# Minibinder mutations against a Runella N-acetylmuramidase domain-containing protein

The target was an N-acetylmuramidase domain-containing protein from Runella, possibly just one domain of it.

Target sequence: MALTAIDWANAAARLKCTVSIIRAVAQKESSGKGFYVTGALKQRFEPHIFKRRTGQTASSYVVAYALNPVEAMNSTSWGMFQIMGFNFKAAGYSSVEAMLADYRKGEKQQLNSFVTLILDWGLDDELRNKKYAAFAARYNGPKYSINNYDVDLEKFDKQFAANPLPETADEKKK

Starting binder: MNITPEEEYIDMILQVKQQAADEIEGARREARRTGDIPEGRRRIALIRTAATIAVRGITRQLEAYRRAQ

The two are predicted to dock like this:
Amino acid sequence: MALTAIDWANAAARLKCTVSIIRAVAQKESSGKGFYVTGALKQRFEPHIFKRRTGQTASSYVVAYALNPVEAMNSTSWGMFQIMGFNFKAAGYSSVEAMLADYRKGEKQQLNSFVTLILDWGLDDELRNKKYAAFAARYNGPKYSINNYDVDLEKFDKQFAANPLPETADEKKK
Amino acid sequence: MNITPEEEYIDMILQVKQQAADEIEGARREARRTGDIPEGRRRIALIRTAATIAVRGITRQLEAYRRAQ
């Protein structure tokens, strides 16, 4: 299920931040899409995390999955916001399998998971106050500048603020 | 409570097939770039074997779910 303007507005209300900065994170992480055109969840396998967690070398998700499905899923970032599977508890789930089953229902579930994780990690202040570099350092990691994460986040935030979604719940609350 | 609906198992198979196709194409591109054709063939064979194992495992889970219905 694709996101509605109301879905975005509800997420922004929960985080007490703008819709534009949440859309900016989604744009940077996944180009704003939680699924490939085939309907599969967007994913990026991290071989070094799999090696660290299992002691096994696998250069690809498919190889890792054949060795250890749960740890392959744990060692992969998923969906619109590219949340690592091993962060399932912070994302609001009891297991990585439960996280992915819910993510496959639609982008609304992925957005709700992001909100839960941001609140659990205490990153809502950074989004609220537009602290792009501080957010990037904690969400993406200490090497965020290699991929221009903070620069791109600010660019997308300003673009989306200038081109808001029509008829959001926030627009009706003056 | 922990049983994945039939649709979920089908989607898990889709996920594996998507990644296998992408990984095979990546191995072909790398082999063309480096000229190391034997390494490219080895990687593709590994990916195909791993995909078969993964899909077979999920298929067994789907069949078990269907029998329990």
């Amino acid at each position: 299920m694709a996101l509605t303007a109301i879905d975005w507005a509800n997420a922004a209300a929960r985080l007490k931040c703008t819709v534009s900065i949440i859309r900016a994170v989604a744009q940077k992480e996944s180009s704003g899409k939680g699924f490939y055109v085939t309907g599969a969840l967007k994913q990026r396998f991290e071989p070094h995390i799999f090696k660290r967690r299992t002691g096994q070398t696998a250069s690809s998700y498919v190889v890792a999955y054949a060795l250890n499905p749960v740890e392959a899923m744990n060692s992969t970032s998923w969906g619109m916001f590219q949340i690592m599977g091993f962060n399932f508890k912070a994302a609001g789930y009891s297991s990585v399998e439960a996280m992915l089953a819910d993510y496959r229902k639609g982008e609304k579930q992925q957005l709700n998971s992001f909100v839960t994780l941001i609140l659990d990690w205490g990153l809502d202040d950074e989004l609220r106050n537009k602290k792009y570099a501080a957010f990037a350092a904690r969400y993406n990691g200490p090497k965020y500048s290699i991929n221009n994460y903070d620069v791109d986040l600010e660019k997308f935030d300003k673009q989306f603020a200038a081109n808001p979604l029509p008829e959001t719940a926030d627009e009706k609350k003056k | 409570m922990n049983i994945t609906p039939e649709e979920e198992y089908i989607d898990m198979i889709l996920q594996v097939k998507q990644q296998a196709a992408d990984e095979i194409e990546g191995a072909r591109r790398e082999a063309r770039r480096t000229g190391d054709i034997p390494e490219g063939r080895r990687r593709i064979a590994l990916i195909r074997t791993a995909a078969t194992i993964a899909v077979r495992g999920i298929t067994r889970q789907l069949e078990a779910y269907r029998r329990a219905q």

All structures and binding effects described here were predicted by computer, not measured at the bench.

## E8->N

We begin in the binder's first helix with E8->N, which was predicted to bind far more tightly. The glutamate had rested against target A101 and formed a salt bridge with R104. Asparagine kept the A101 contact and hydrogen-bonded to R104, while the two chains' M1 residues came together. Perhaps a short, neutral amide fitted this spot better. This design became the parent.

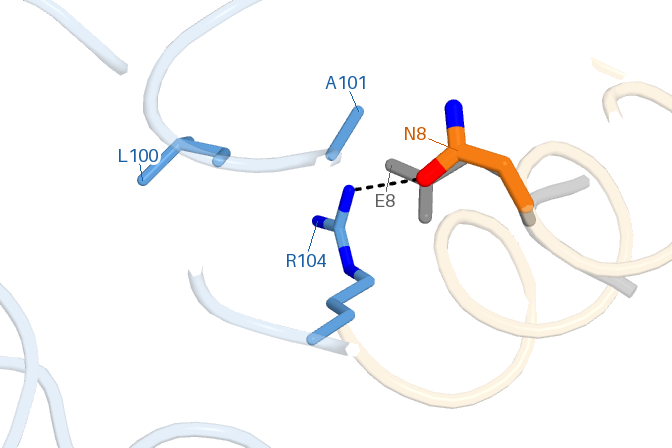
E8->N beside target L100, A101 and R104, with the old side chain gray, the new one orange and target residues blue. In every panel, a dashed line is a polar contact in that particular model; a bond that most other predictions lack is treated as absent in the text.

## Q15->L + E23->P

With Q15->L + E23->P, further along that helix, the modelled interface deteriorated sharply. Binder Q15 had hydrogen-bonded to target Q43 and the L41 backbone, and binder E23 to target S60 and the backbone of Y61 and V62. Now the binder could not be placed reliably. Neither new side chain can make those bonds, and proline may also have distorted the helix.

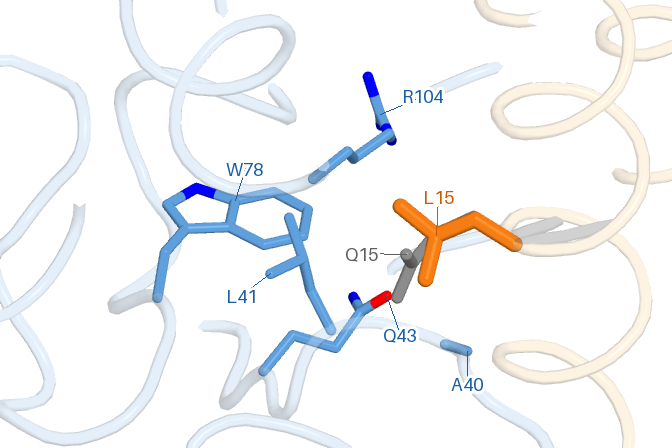
Q15->L, overlaid on the parent's pose, with target A40, L41, Q43, W78 and R104.

## I3->V + E23->Y

I3->V + E23->Y was expected to be a much weaker binder, and no trustworthy complex emerged. I3, in the binder's opening loop, had only grazed the target, so suspicion fell on position 23, where a bulky ring probably could not reproduce glutamate's hydrogen bonds.

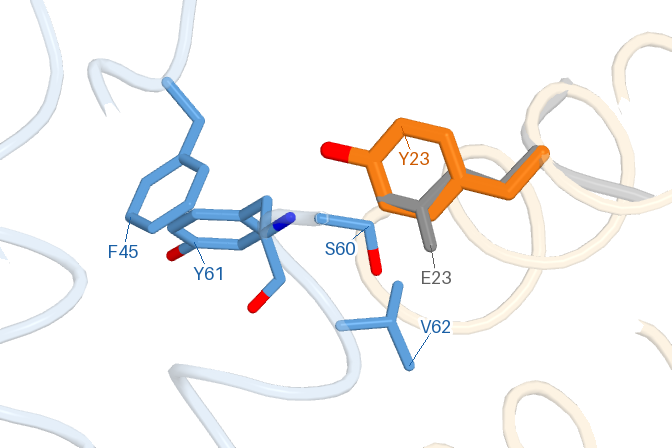
E23->Y, overlaid on the parent's pose, with target F45, S60, Y61 and V62.

## D11->I + Q15->E

The first-helix pair D11->I + Q15->E left predicted binding about the same. Isoleucine lay against target R104, as aspartate had. Binder E15 traded glutamine's hydrogen bonds for a salt bridge to that arginine, and binder Q18 moved from target T38 to Y36. Gains and losses may have cancelled, and the parent stayed.

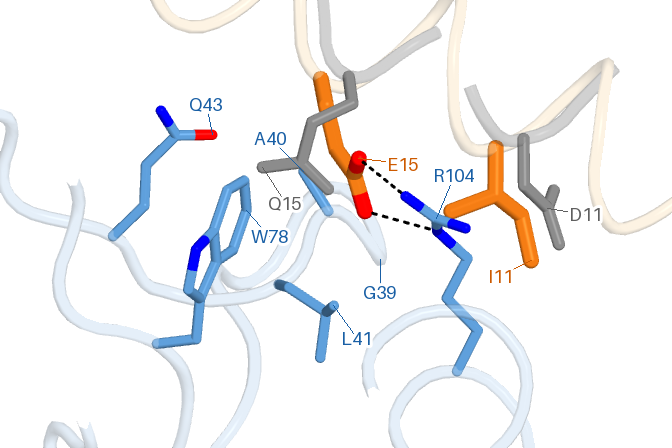
D11->I + Q15->E with target G39, A40, L41, Q43, W78 and R104.

## M12->D + A54->M

Next came M12->D + A54->M, one in each helix, and the design was predicted to bind far more weakly. Binder M12 had brushed target Y65 and R104, and binder A54 had sat against Y65. The variant found no dependable placement. A charge near the aromatic ring, or crowding by the new methionine, could have been responsible.

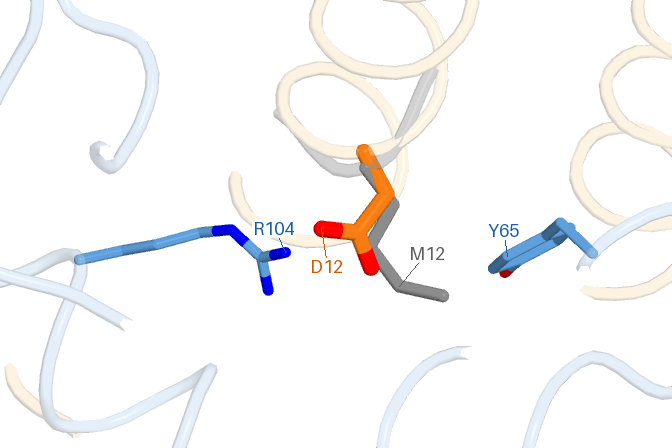
M12->D, overlaid on the parent's pose, with target Y65 and R104.

## D11->Y + E23->V

After D11->Y + E23->V, the modelled interface deteriorated greatly. Tyrosine still touched target R104, but valine hardly reached S60 and lost glutamate's hydrogen bonds. The binder shifted, and its L46 left target V63. E23 again looked like an anchor, though the tyrosine may have shared the blame.

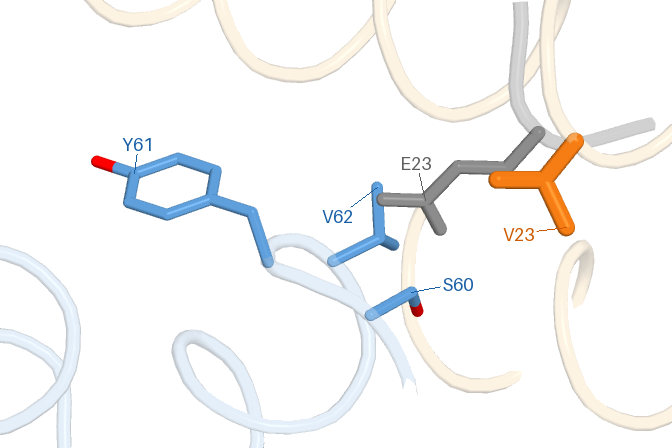
E23->V with target S60, Y61 and V62.

## D11->I

What about D11->I alone? It was predicted to bind much more weakly. Both side chains leaned on target R104, so the contacts did not explain the drop. Recall, though, that this mutation was tolerated alongside Q15->E. One reading is that the binder needed an acid near R104, and either position could supply it.

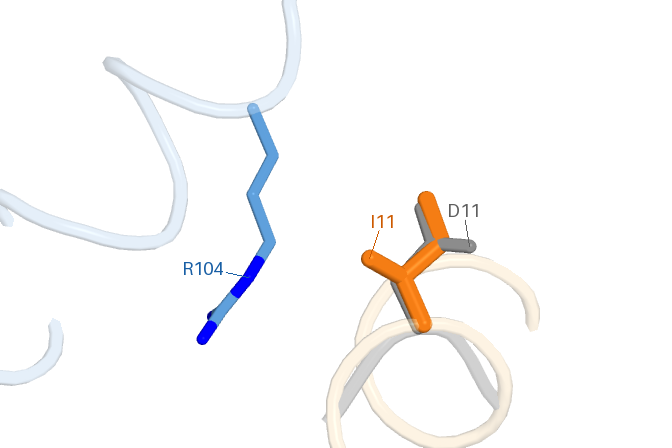
D11->I beside target R104.

## L46->I + A50->R

In the second helix, L46->I + A50->R was expected to give a weaker binder. Binder L46 had covered target V63, and A50 both V62 and V63. The variant sat differently, with neither replacement in lasting contact. Arginine was plausibly too long and polar for these valines, though its effect was not isolated.

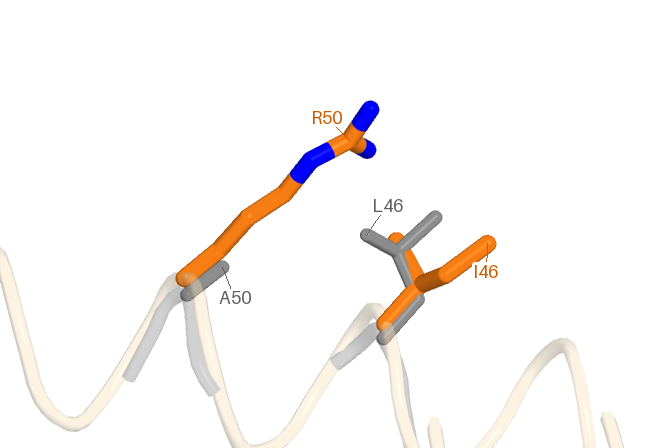
L46->I + A50->R, with the parent overlaid on the new pose and no target residue near enough to draw.

## N8->W + I53->V

For N8->W + I53->V, the prediction was far weaker binding. Tryptophan spread across target M73, E97, L100 and A101 but gave up the hydrogen bond to R104. In the second helix, the shorter valine nearly lost target A66. Even a new salt bridge from binder D11 to target R104 evidently did not compensate.

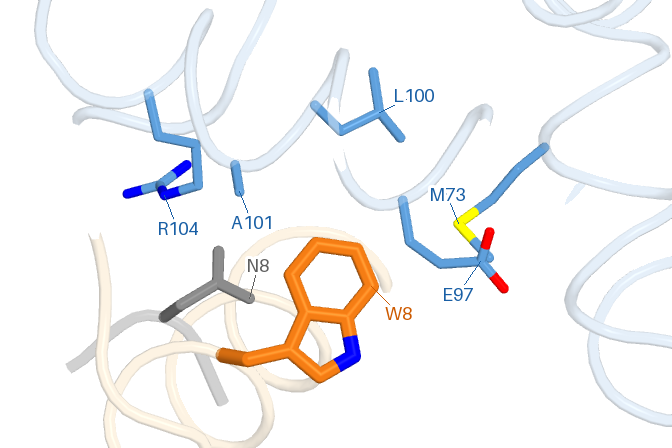
N8->W with target M73, E97, L100, A101 and R104.

## I3->L + A51->K

I3->L + A51->K made little difference to predicted binding. The loop leucine settled against target R104 and K105, which isoleucine had only skimmed, while second-helix position 51 remained at the fringe of target V62. The parent still carried E8->N alone.

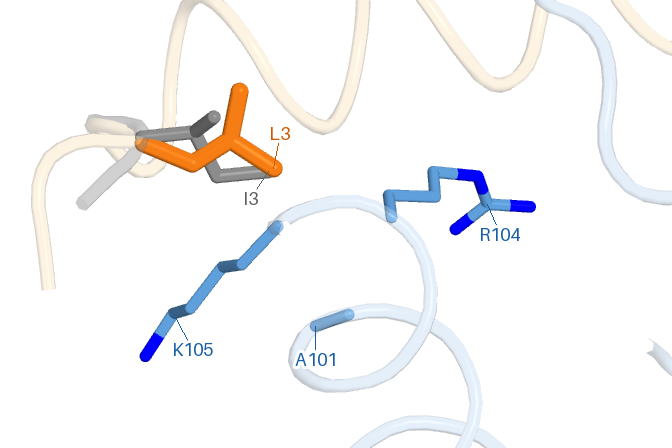
I3->L with target A101, R104 and K105.

## M12->A + E23->A

With M12->A + E23->A, the modelled interface deteriorated severely, leaving no convincing arrangement of the chains. Alanine suits helices and is too small to crowd anything, so the likelier cause was something removed: binder E23's hydrogen bonds, M12's bulk, or both.

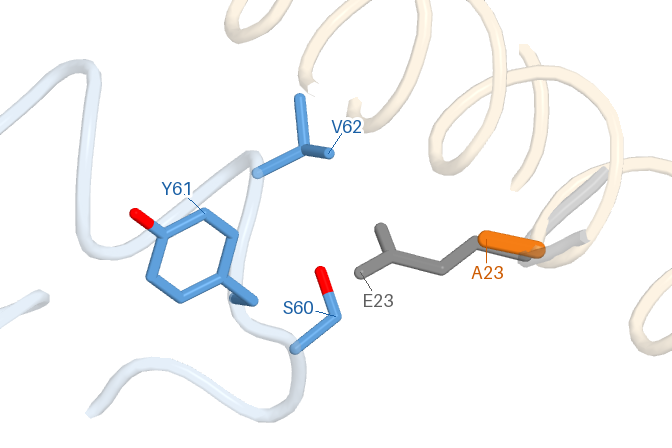
E23->A, overlaid on the parent's pose, with target S60, Y61 and V62.

## V16->M + Q18->I

V16->M + Q18->I, in the first helix, was predicted to bind more tightly. Valine had touched target Y65, and the longer methionine reached V62 as well. Isoleucine kept glutamine's contact with target T38. Binder Q15 and Q19 lost packing against target L41 and Y61, respectively, but greater hydrophobic coverage may have outweighed that. Both mutations entered the parent, their separate contributions unknown.

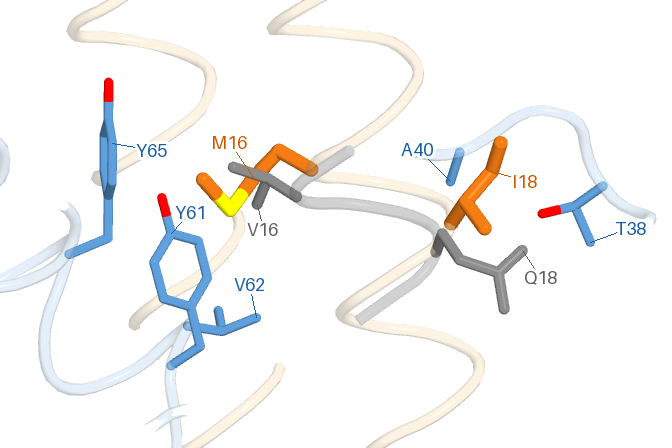
V16->M + Q18->I with target T38, A40, Y61, V62 and Y65.

## A20->I + A54->I

A20->I + A54->I enlarged an alanine in each helix, and a weaker binder was expected. Position 20 stayed on target V62, while 54 extended from Y65 to V62 and A66. Meanwhile, binder N8, M16 and E23 lost packing against target A101, V62 and S60, respectively. The added bulk may have propped the surfaces apart.

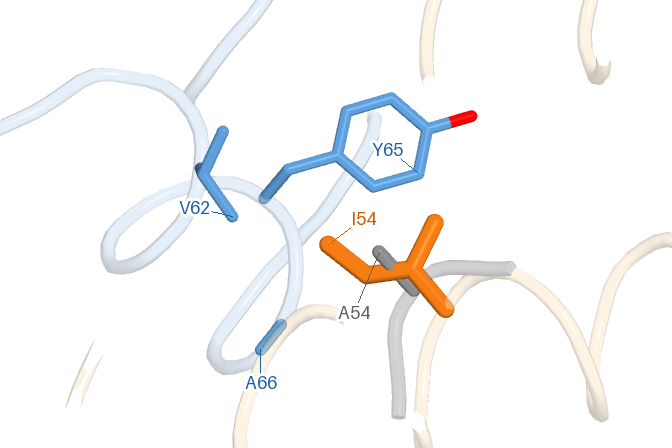
A54->I with target V62, Y65 and A66.

## D11->I + Q15->E with M16 and I18

D11->I + Q15->E returned on the current parent, and the modelled interface improved. Binder D11 had scarcely touched target R104 here, whereas isoleucine rested against it. Binder E15 added a salt bridge to R104 while keeping the hydrogen bond to the L41 backbone, and binder Q19 regained target Y61.

Earlier, the same pair had sacrificed that backbone bond, which may explain the different outcome. Both mutations were carried forward.

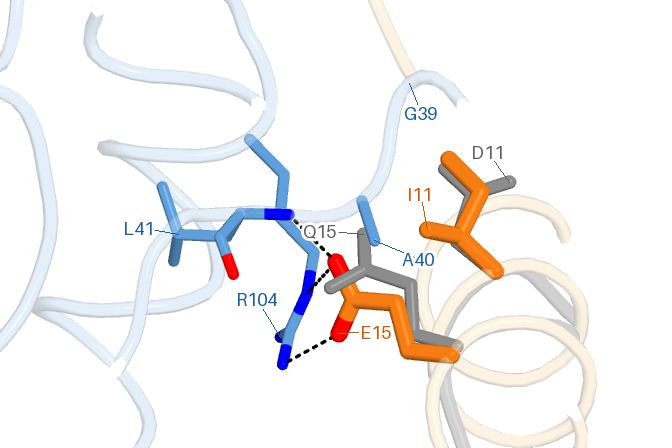
D11->I + Q15->E with target G39, A40, L41 and R104.

## E7->D

E7->D was predicted to bind about as tightly as the parent and was not kept. Neither acid at this first-helix position engaged the target consistently, so shortening it presumably mattered little.

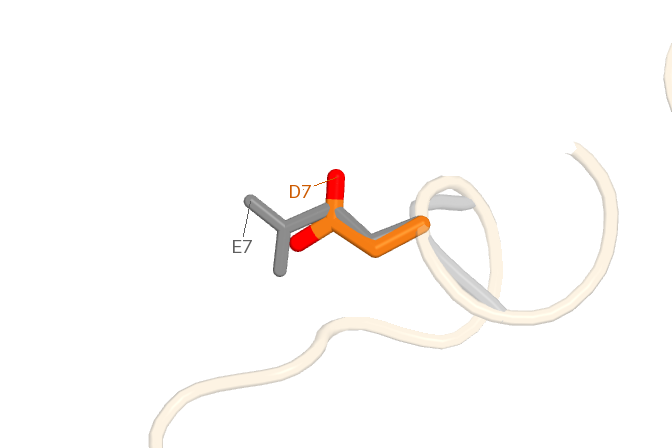
E7->D, with no target residue near enough to draw.

## L46->M + I47->W

The second-helix pair L46->M + I47->W was expected to be a far weaker binder. Binder L46 had lain against target V63, with I47 just brushing V62, but the variant's position was uncertain. Tryptophan may have been too large, or methionine a poor substitute for leucine.

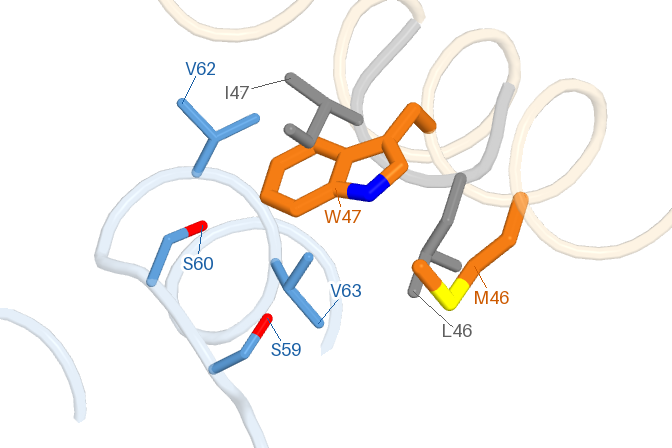
L46->M + I47->W, overlaid on the parent's pose, with target S59, S60, V62 and V63.

## E8->N + D11->I + Q15->E + V16->M + Q18->I

These five mutations made up the best design, predicted to bind far more tightly than the start through a confidently modelled interface.

Final binder: MNITPEENYIIMILEMKIQAADEIEGARREARRTGDIPEGRRRIALIRTAATIAVRGITRQLEAYRRAQ

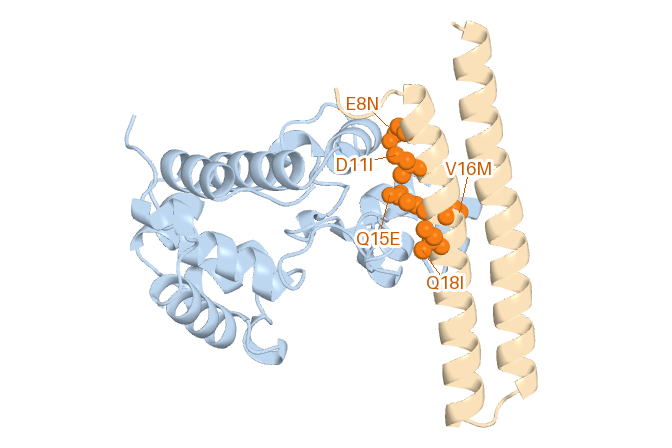
The whole final complex, with the target pale blue, the binder pale orange and side chains that differ from the start as orange spheres.

So what did this target want? On the binder's first helix, the predictions favored glutamate at 23, hydrogen-bonded to target S60 and the Y61 and V62 backbone. Every design replacing it fared far worse, although each carried another mutation. Around target R104, they favored a small amide at binder position 8 and an acid at 15, with isoleucine at 11 only alongside that acid.

Hydrophobic contacts supplied much of the rest. Binder M16 and I18 were favored together, with M16 finally spanning target Y61, V62 and Y65, and I18 meeting T38. From the second helix, L46, A50, I53, A54 and I58 covered target V62, V63, Y65 and A66.

On the evidence of paired mutations, the predictions favored keeping binder positions 20, 50 and 54 small, and avoiding tryptophan at 8 or 47 and aspartate at 12.